# Mutating a nanobody against a Flavobacterium cystatin domain-containing protein

Target sequence: MSNQTLASLEPIVGGWSEFQKLTVEDLLVFNKALEGYVGVKYTPTKVAIQIVAGTNYRFRCTASVPPYDDAYESVVKIIKPLEGDPYVVKITRI

Starting nanobody (both chains numbered sequentially, without an antibody numbering scheme): QVQLVESGGGLVQAGGSLRLSCAASGFTISRSDARWYRQAPGKEREWVAAISGGRDLTYYADSVKGRFTISRDNAKNTVYLQMNSLKPEDTAVYYCNVLRVDRSFNGEPYWGQGTQVTVSA

In silico complex, binder last:
């Protein structure tokens, strides 16, 4: 497979937005992607998006394990494909 | 090196039962959160059940509560989904998902390849 073919198959990646308040649509994407995630509670506080064929998300979250009060911060990376449901691809503690 | 392999799917009549298995290799499943999803053709993926790491707390979608049971066998490094009182609307490919958390508290989700469950009327 030539380098041209590989390069032509990669999506044109848009820039990332600044971190902003979540819209209702952002929250729906987050909730769908984290459906079934138990144990650690992730509460999104800000979001950055990158428009590609679908949308890539970075949700800045506070993270905690109830009933404990201790909290830390994480970034939850989610992909919403053009067709299909959003899903978590990585969680990174910051 | 992390791998999840689902098994136990098949064809069953309505009212019947199946037990799905999700066998993990490359890590110890006992401290990982595990979950089952399903997806029928042309439909969105639906969460079905989850089991928390460490404390084995279980959670179920309303559509399966009382009929399905998630469990974990740490000795076999395997998560199970016992499906009873199956209905045609339970027909789907069932996927296991595990969140692997490293020592730095970074989480990486892994998916199995799925196992087909078909419930005939």
């Amino acid at each position: 497979m030539s380098n041209q073919t590989l390069a032509s198959l990669e999506p044109i990646v848009g820039g990332w937005s600044e971190f902003q308040k979540l819209t209702v649509e952002d929250l729906l994407v987050f909730n769908k992607a984290l459906e079934g995630y138990v144990g650690v509670k992730y509460t999104p506080t800000k979001v950055a998006i990158q428009i590609v064929a679908g949308t890539n998300y970075r949700f800045r979250c506070t993270a905690s394990v109830p009933p404990y009060d201790d909290a830390y911060e994480s970034v939850v990376k989610i992909i919403k494909p053009l067709e299909g449901d959003p899903y978590v691809v990585k969680i990174t503690r910051i | 090196q992390v791998q999840l392999v689902e098994s136990g799917g098949g064809l069953v009549q309505a009212g019947g039962s199946l037990r799905l298995s999700c066998a993990a290799s490359g890590f110890t499943i006992s401290r990982s959160d595990a979950r089952w999803y399903r997806q029928a053709p042309g439909k969105e993926r639906e969460w079905v059940a989850a089991i928390s790491g460490g404390r084995d707390l279980t959670y179920y979608a309303d559509s399966v509560k009382g009929r399905f049971t998630i469990s974990r066998d740490n000795a076999k490094n395997t998560v199970y989904l016992q499906m009873n009182s199956l209905k045609p609307e339970d027909t789907a490919v069932y996927y296991c998902n595990v969140l692997r958390v490293d020592r730095s508290f970074n989480g990486e989700p892994y998916w199995g390849q799925g196992t087909q469950v078909t419930v005939s009327a």

All structures and binding outcomes here are predictions from modeled interfaces, not measurements.

## Variant 1: D33E and N106S

With D33E in CDR1 and N106S in CDR3, the variant scores far below the starting design. Originally, Asp33 grazes target Val38, while Asn106 packs against target Thr92 and hydrogen-bonds to the backbone of target Arg93. Lengthening the acid and shortening the polar residue leaves no reliable pose, so neither mutation can be singled out. The starting design remains the incumbent.

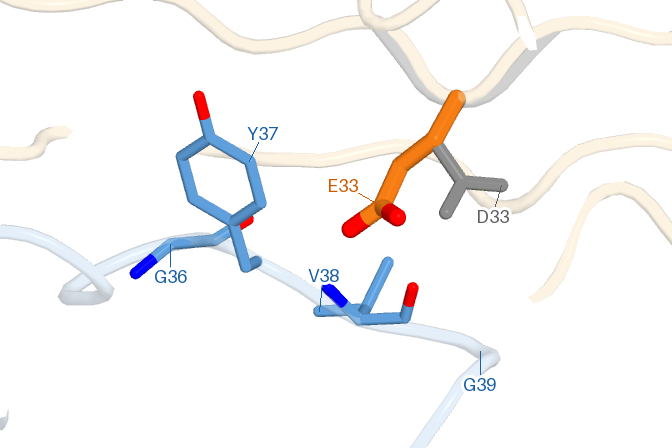
D33E overlaid on the earlier pose, with the old side chain gray, the new one orange and target residues Gly36 to Gly39 blue. Throughout, dashed lines are the polar contacts of just the one model drawn; the text follows the consensus of the predictions, so the two can differ.

## Variant 2: F105G and E108D

These CDR3 mutations leave the prediction about level. Glycine gives up most of Phe105's packing against target Arg93. Meanwhile, Asp108 packs and forms a salt bridge with target Lys90, where Glu108 had no steady contact. Loss and gain may cancel, and neither mutation is kept.

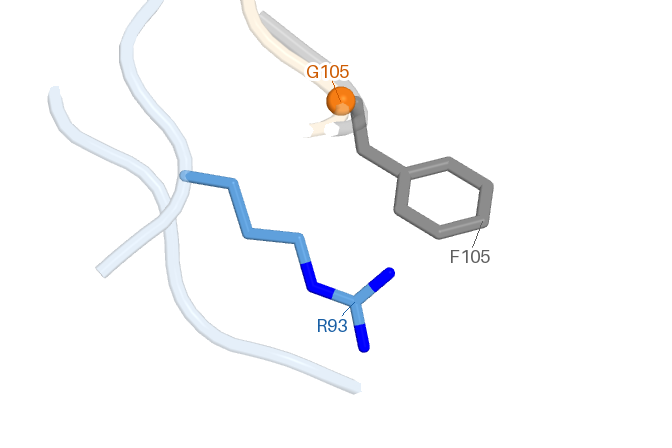
F105G beside target Arg93.

## Variant 3: N106S and P109V

Pairing N106S with P109V, also in CDR3, comes out ahead in the prediction. Ser106 still packs on target Thr92 but loses the hydrogen bond to Arg93. Val109 keeps proline's packing against target Val88 and Val89 and adds a backbone-to-backbone hydrogen bond with Val89. Valine has the backbone NH that proline lacks and suits an extended conformation, so better pairing with the target strand is a plausible cause, though P109V is not tested alone.

Elsewhere, binder Glu108 now packs on target Lys90, while binder Ala50 and Leu99 lose packing. This variant becomes the incumbent, carrying both mutations forward.

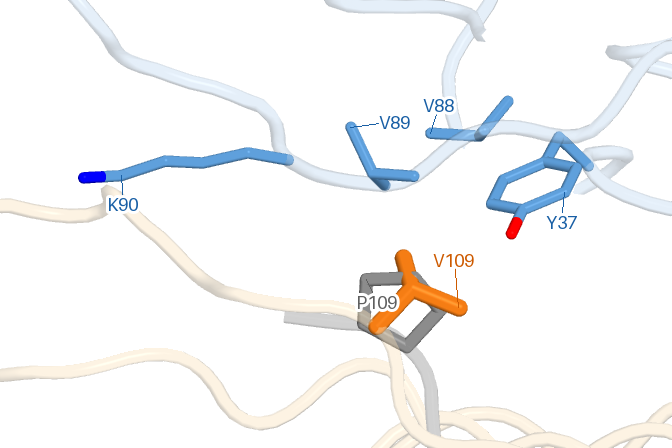
P109V with target Tyr37, Val88, Val89 and Lys90.

## Variant 4: R35V and L99I

The calculation strongly disfavors R35V in CDR1 combined with L99I in CDR3. In the incumbent, Arg35 lies against target Gly36 and Tyr37 and hydrogen-bonds to the Gly36 backbone; Leu99 only brushes target Ile91. No dependable pose emerges, perhaps because valine has neither arginine's reach nor its side-chain hydrogen-bond donors.

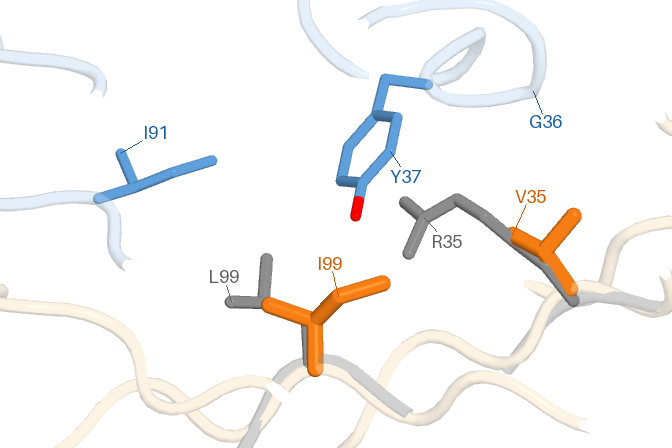
R35V and L99I overlaid on the earlier pose, near target Gly36, Tyr37 and Ile91.

## Variant 5: G107T and E108R

This CDR3 pair is predicted to bind much more weakly. Binder Gly107 makes a backbone hydrogen bond with target Ile91, and the incumbent's Glu108 forms a salt bridge with target Lys90. Threonine may crowd the paired backbones, and arginine would bring like charges together, but the variant has no trustworthy pose to confirm either idea.

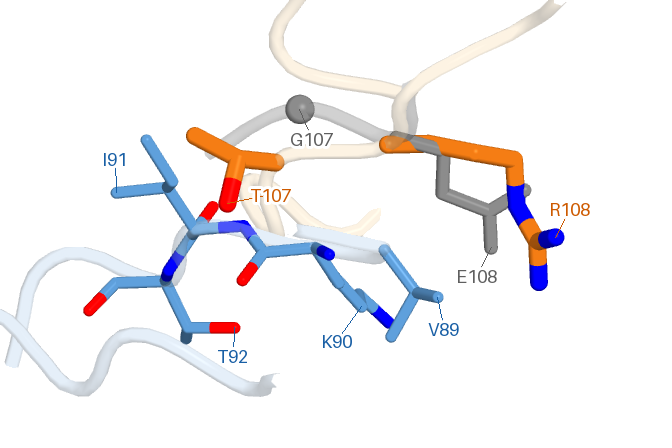
G107T and E108R overlaid on the earlier pose, along target Val89 to Thr92.

## Variant 6: R35E and Y59H

R35E, together with Y59H in CDR2, falls far behind in the prediction. Glutamate cannot donate Arg35's hydrogen bond to target Gly36, and histidine offers a smaller, more polar ring than the Tyr59 that packs on target Val38. Either change could explain why the model finds no convincing placement.

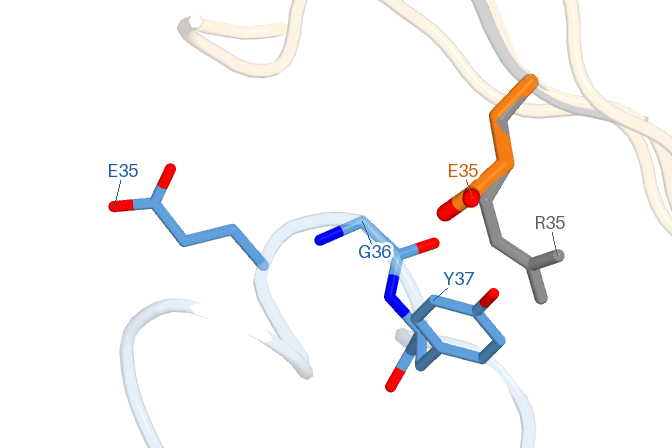
R35E overlaid on the earlier pose, near target Glu35, Gly36 and Tyr37.

## Variant 7: S106L and V109R

Introducing S106L and V109R scores far below the incumbent. Both enlarge CDR3 side chains along the target strand, where Ser106 meets Thr92 and Val109 meets Val88 and Val89. The pose becomes uncertain; a long, charged arginine is probably a poor match for those valines.

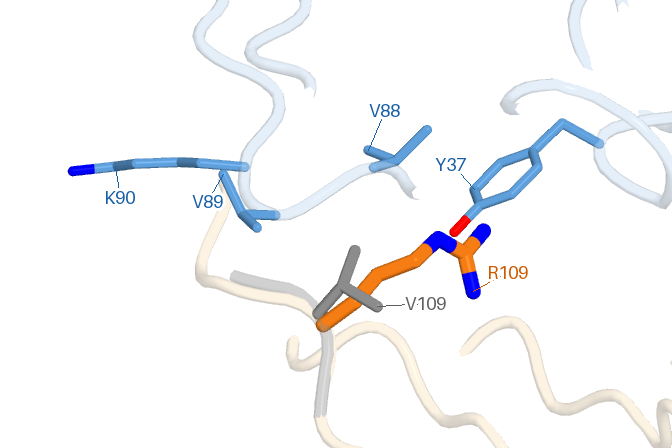
V109R overlaid on the earlier pose, near target Tyr37, Val88, Val89 and Lys90.

## Variant 8: Y59S and S106R

The prediction turns sharply against Y59S with S106R. The nanobody adopts a different pose, in which Ser59 hydrogen-bonds to the backbone of target Ile51 and Arg106 has no steady partner. The new bond apparently cannot make up for leaving the site where Tyr59 and Ser106 packed on target Val38 and Thr92.

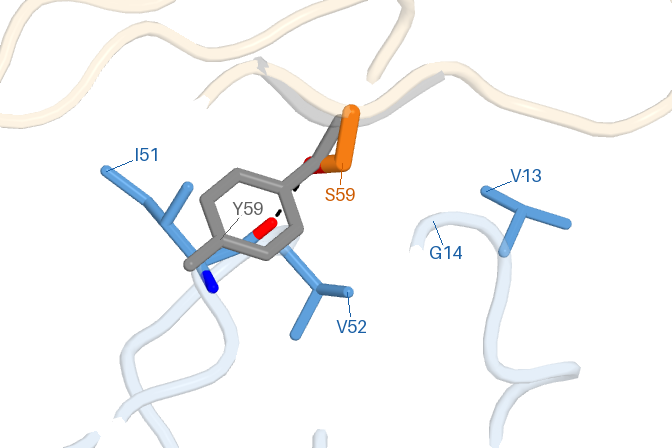
Y59S with the old binder overlaid on the new pose, near target Val13, Gly14, Ile51 and Val52.

## Variant 9: Y59A and E108D

Y59A plus E108D is heavily disfavored by the calculation, and no reliable pose remains. Alanine removes the ring that covers target Val38, whereas aspartate retains the charge facing target Lys90. Since Asp108 reached that lysine in variant 2, the lost ring is the likelier cause.

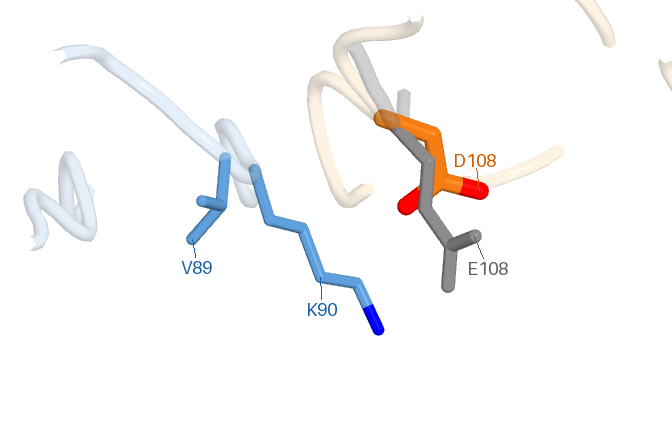
E108D overlaid on the earlier pose, near target Val89 and Lys90.

## Variant 10: Y59W and V109T

With Y59W and V109T, predicted binding is much weaker. Tryptophan enlarges the ring at target Val38, and threonine puts a hydroxyl where Val109 meets target Val88 and Val89. Shape or polarity could be responsible, but the pose is too uncertain to tell.

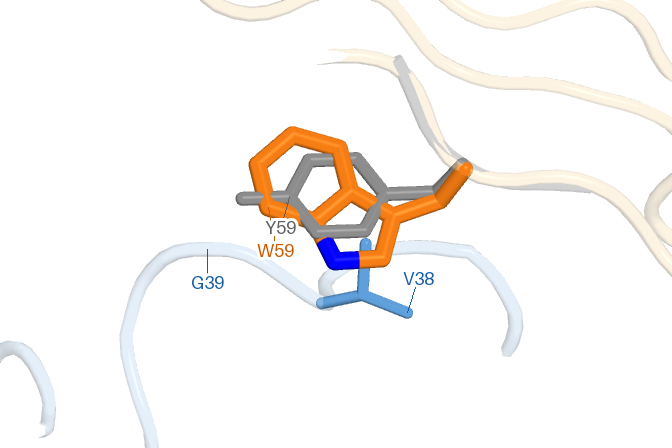
Y59W overlaid on the earlier pose, near target Val38 and Gly39.

## Variant 11: D33V and T58L

D33V in CDR1 and T58L in CDR2 come out far behind in the prediction. Both replace polar residues with hydrophobic ones, and the model no longer settles on a pose. Neither original residue steadily touches the target in the incumbent, so contacts do not explain this result.

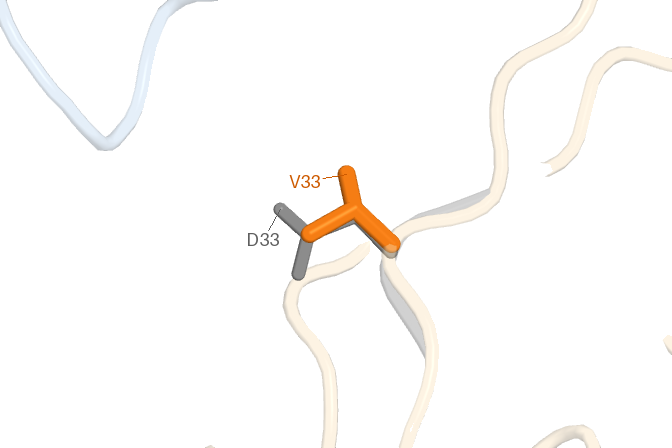
D33V overlaid on the earlier pose, with no target residue close enough to draw.

## Variant 12: Y59F and V109P

Combining Y59F with the reversion V109P scores well below the incumbent, by a large margin. The nanobody shifts: Phe59 leaves target Val38 for Ile49, Gln50 and Ile51, and Pro109 packs on target Leu82 and Glu83. Proline's inability to donate a backbone hydrogen bond to target Val89 may contribute. However, the starting design holds the original site with Pro109, so the missing tyrosine hydroxyl may matter too.

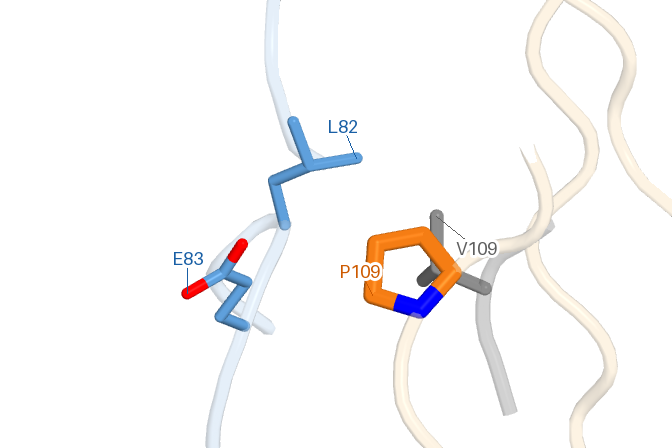
V109P with the old binder overlaid on the new pose, near target Leu82 and Glu83.

## Variant 13: S104T and V109W

The calculation places this CDR3 pair far behind the incumbent. Ser104 has no steady target contact, while Val109 both packs and hydrogen-bonds along the target strand. Tryptophan may be too bulky beside target Val88 and Val89, though no credible pose is available to check.

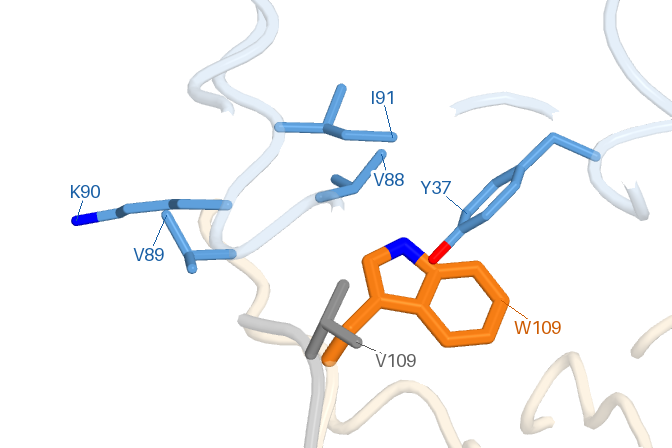
V109W overlaid on the earlier pose, near target Tyr37 and Val88 to Ile91.

## Variant 14: S106Y and E108V

S106Y with E108V is predicted to bind far more weakly. A large ring replaces the serine against target Thr92, and valine cannot maintain the salt bridge to target Lys90. Either could account for the lack of a well-defined pose.

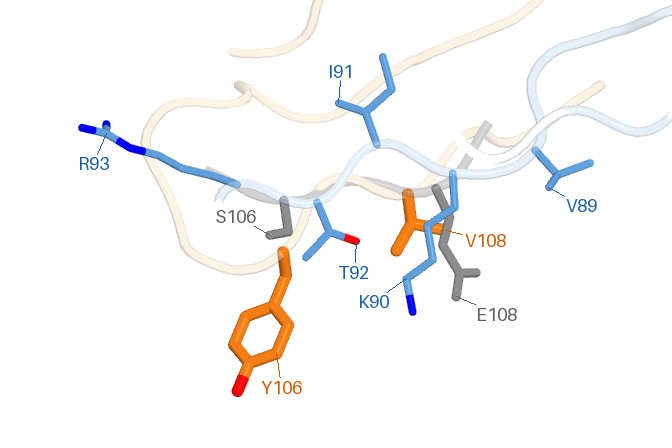
S106Y and E108V along target Val89 to Arg93.

## Variant 15: N97Y and G107K

These CDR3 mutations score far below the incumbent and leave the pose unresolved. Asn97 only skims target Tyr37, whereas Gly107 pairs with the backbone of target Ile91. As in variant 5, a side chain at binder position 107 may obstruct that close approach, although the added tyrosine could also interfere.

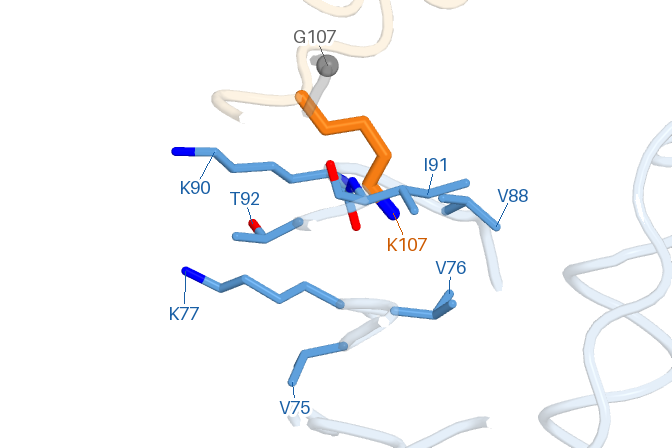
G107K overlaid on the earlier pose, near target Val75 to Lys77 and Lys90 to Thr92.

## Variant 16: S106I and V109Y

S106I and V109Y are strongly disfavored in the calculation. They add bulk where the binder's serine meets target Thr92 and its valine meets target Val88 and Val89. No reliable pose results, which is consistent with limited room along this strand.

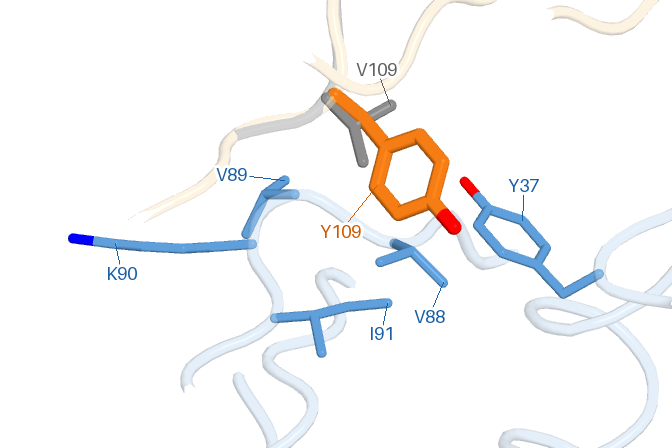
V109Y overlaid on the earlier pose, near target Tyr37 and Val88 to Ile91.

## Variant 17: D33E and E108D

Together, D33E and E108D score above the incumbent. Where Asp33 had no steady contact, Glu33 packs on target Val38 and hydrogen-bonds to its backbone, plausibly because of its extra methylene. Asp108 keeps the salt bridge to target Lys90 with less packing. Binder Arg35 gains a hydrogen bond to target Tyr37, and binder Ala50 and Leu99 regain packing on target Val38 and Ile91, respectively. Binder Glu44 loses packing on target Lys32.

Both mutations are kept. Each also appears in a much poorer variant, so their value seems to depend on the surrounding sequence.

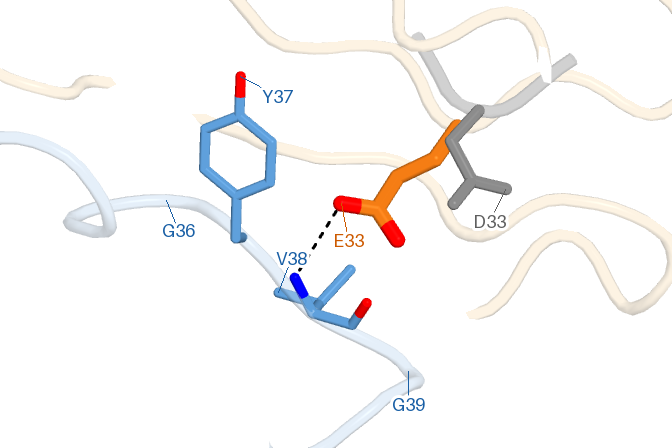
D33E beside target Gly36, Tyr37, Val38 and Gly39.

## The resulting design: D33E, N106S, E108D and P109V

Variant 17 is the best overall, with a confidently modeled interface and far tighter predicted binding than the starting design.

Final sequence: QVQLVESGGGLVQAGGSLRLSCAASGFTISRSEARWYRQAPGKEREWVAAISGGRDLTYYADSVKGRFTISRDNAKNTVYLQMNSLKPEDTAVYYCNVLRVDRSFSGDVYWGQGTQVTVSA

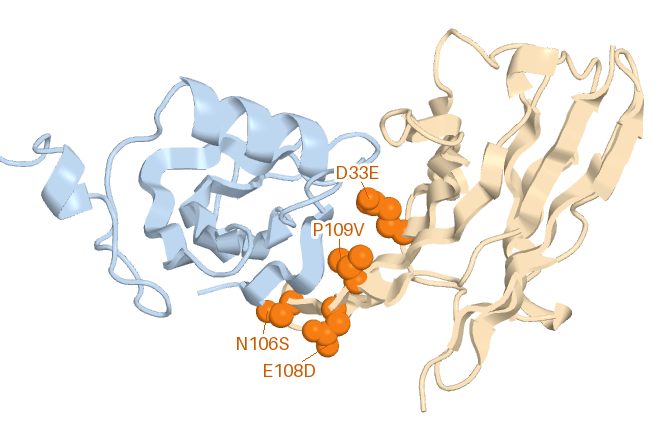
The final complex, with the target pale blue, the binder pale orange and side chains that differ from the start as orange spheres.

## What this target wants from a binder

The predictions favor a CDR3 that runs along the target strand from Val88 to Arg93. Binder Gly107 and Val109 supply backbone hydrogen bonds to Ile91 and Val89. The preferred side chains are compact and hydrophobic at 109, acidic at 108 opposite target Lys90, and small and polar at 106. Binder Phe105 packs on target Tyr72 and Arg93, but seems less critical.

At the target loop from Glu35 to Val38, the predictions favor a long hydrogen-bond donor, binder Arg35, and tyrosine at binder position 59. Glu33 adds reach when accompanied by the final CDR3. The unmutated framework also contributes: binder Tyr37 and Trp47 meet this loop, Glu44 forms a salt bridge with target Lys32, and Arg45 contacts target Lys32, Asp85 and Pro86.

The calculations disfavor variants that replace binder Arg35, Tyr59 or Gly107, remove the acid at 108, or add bulk at 106 or 109. Because every variant carries two mutations, these preferences are inferred from patterns rather than isolated effects.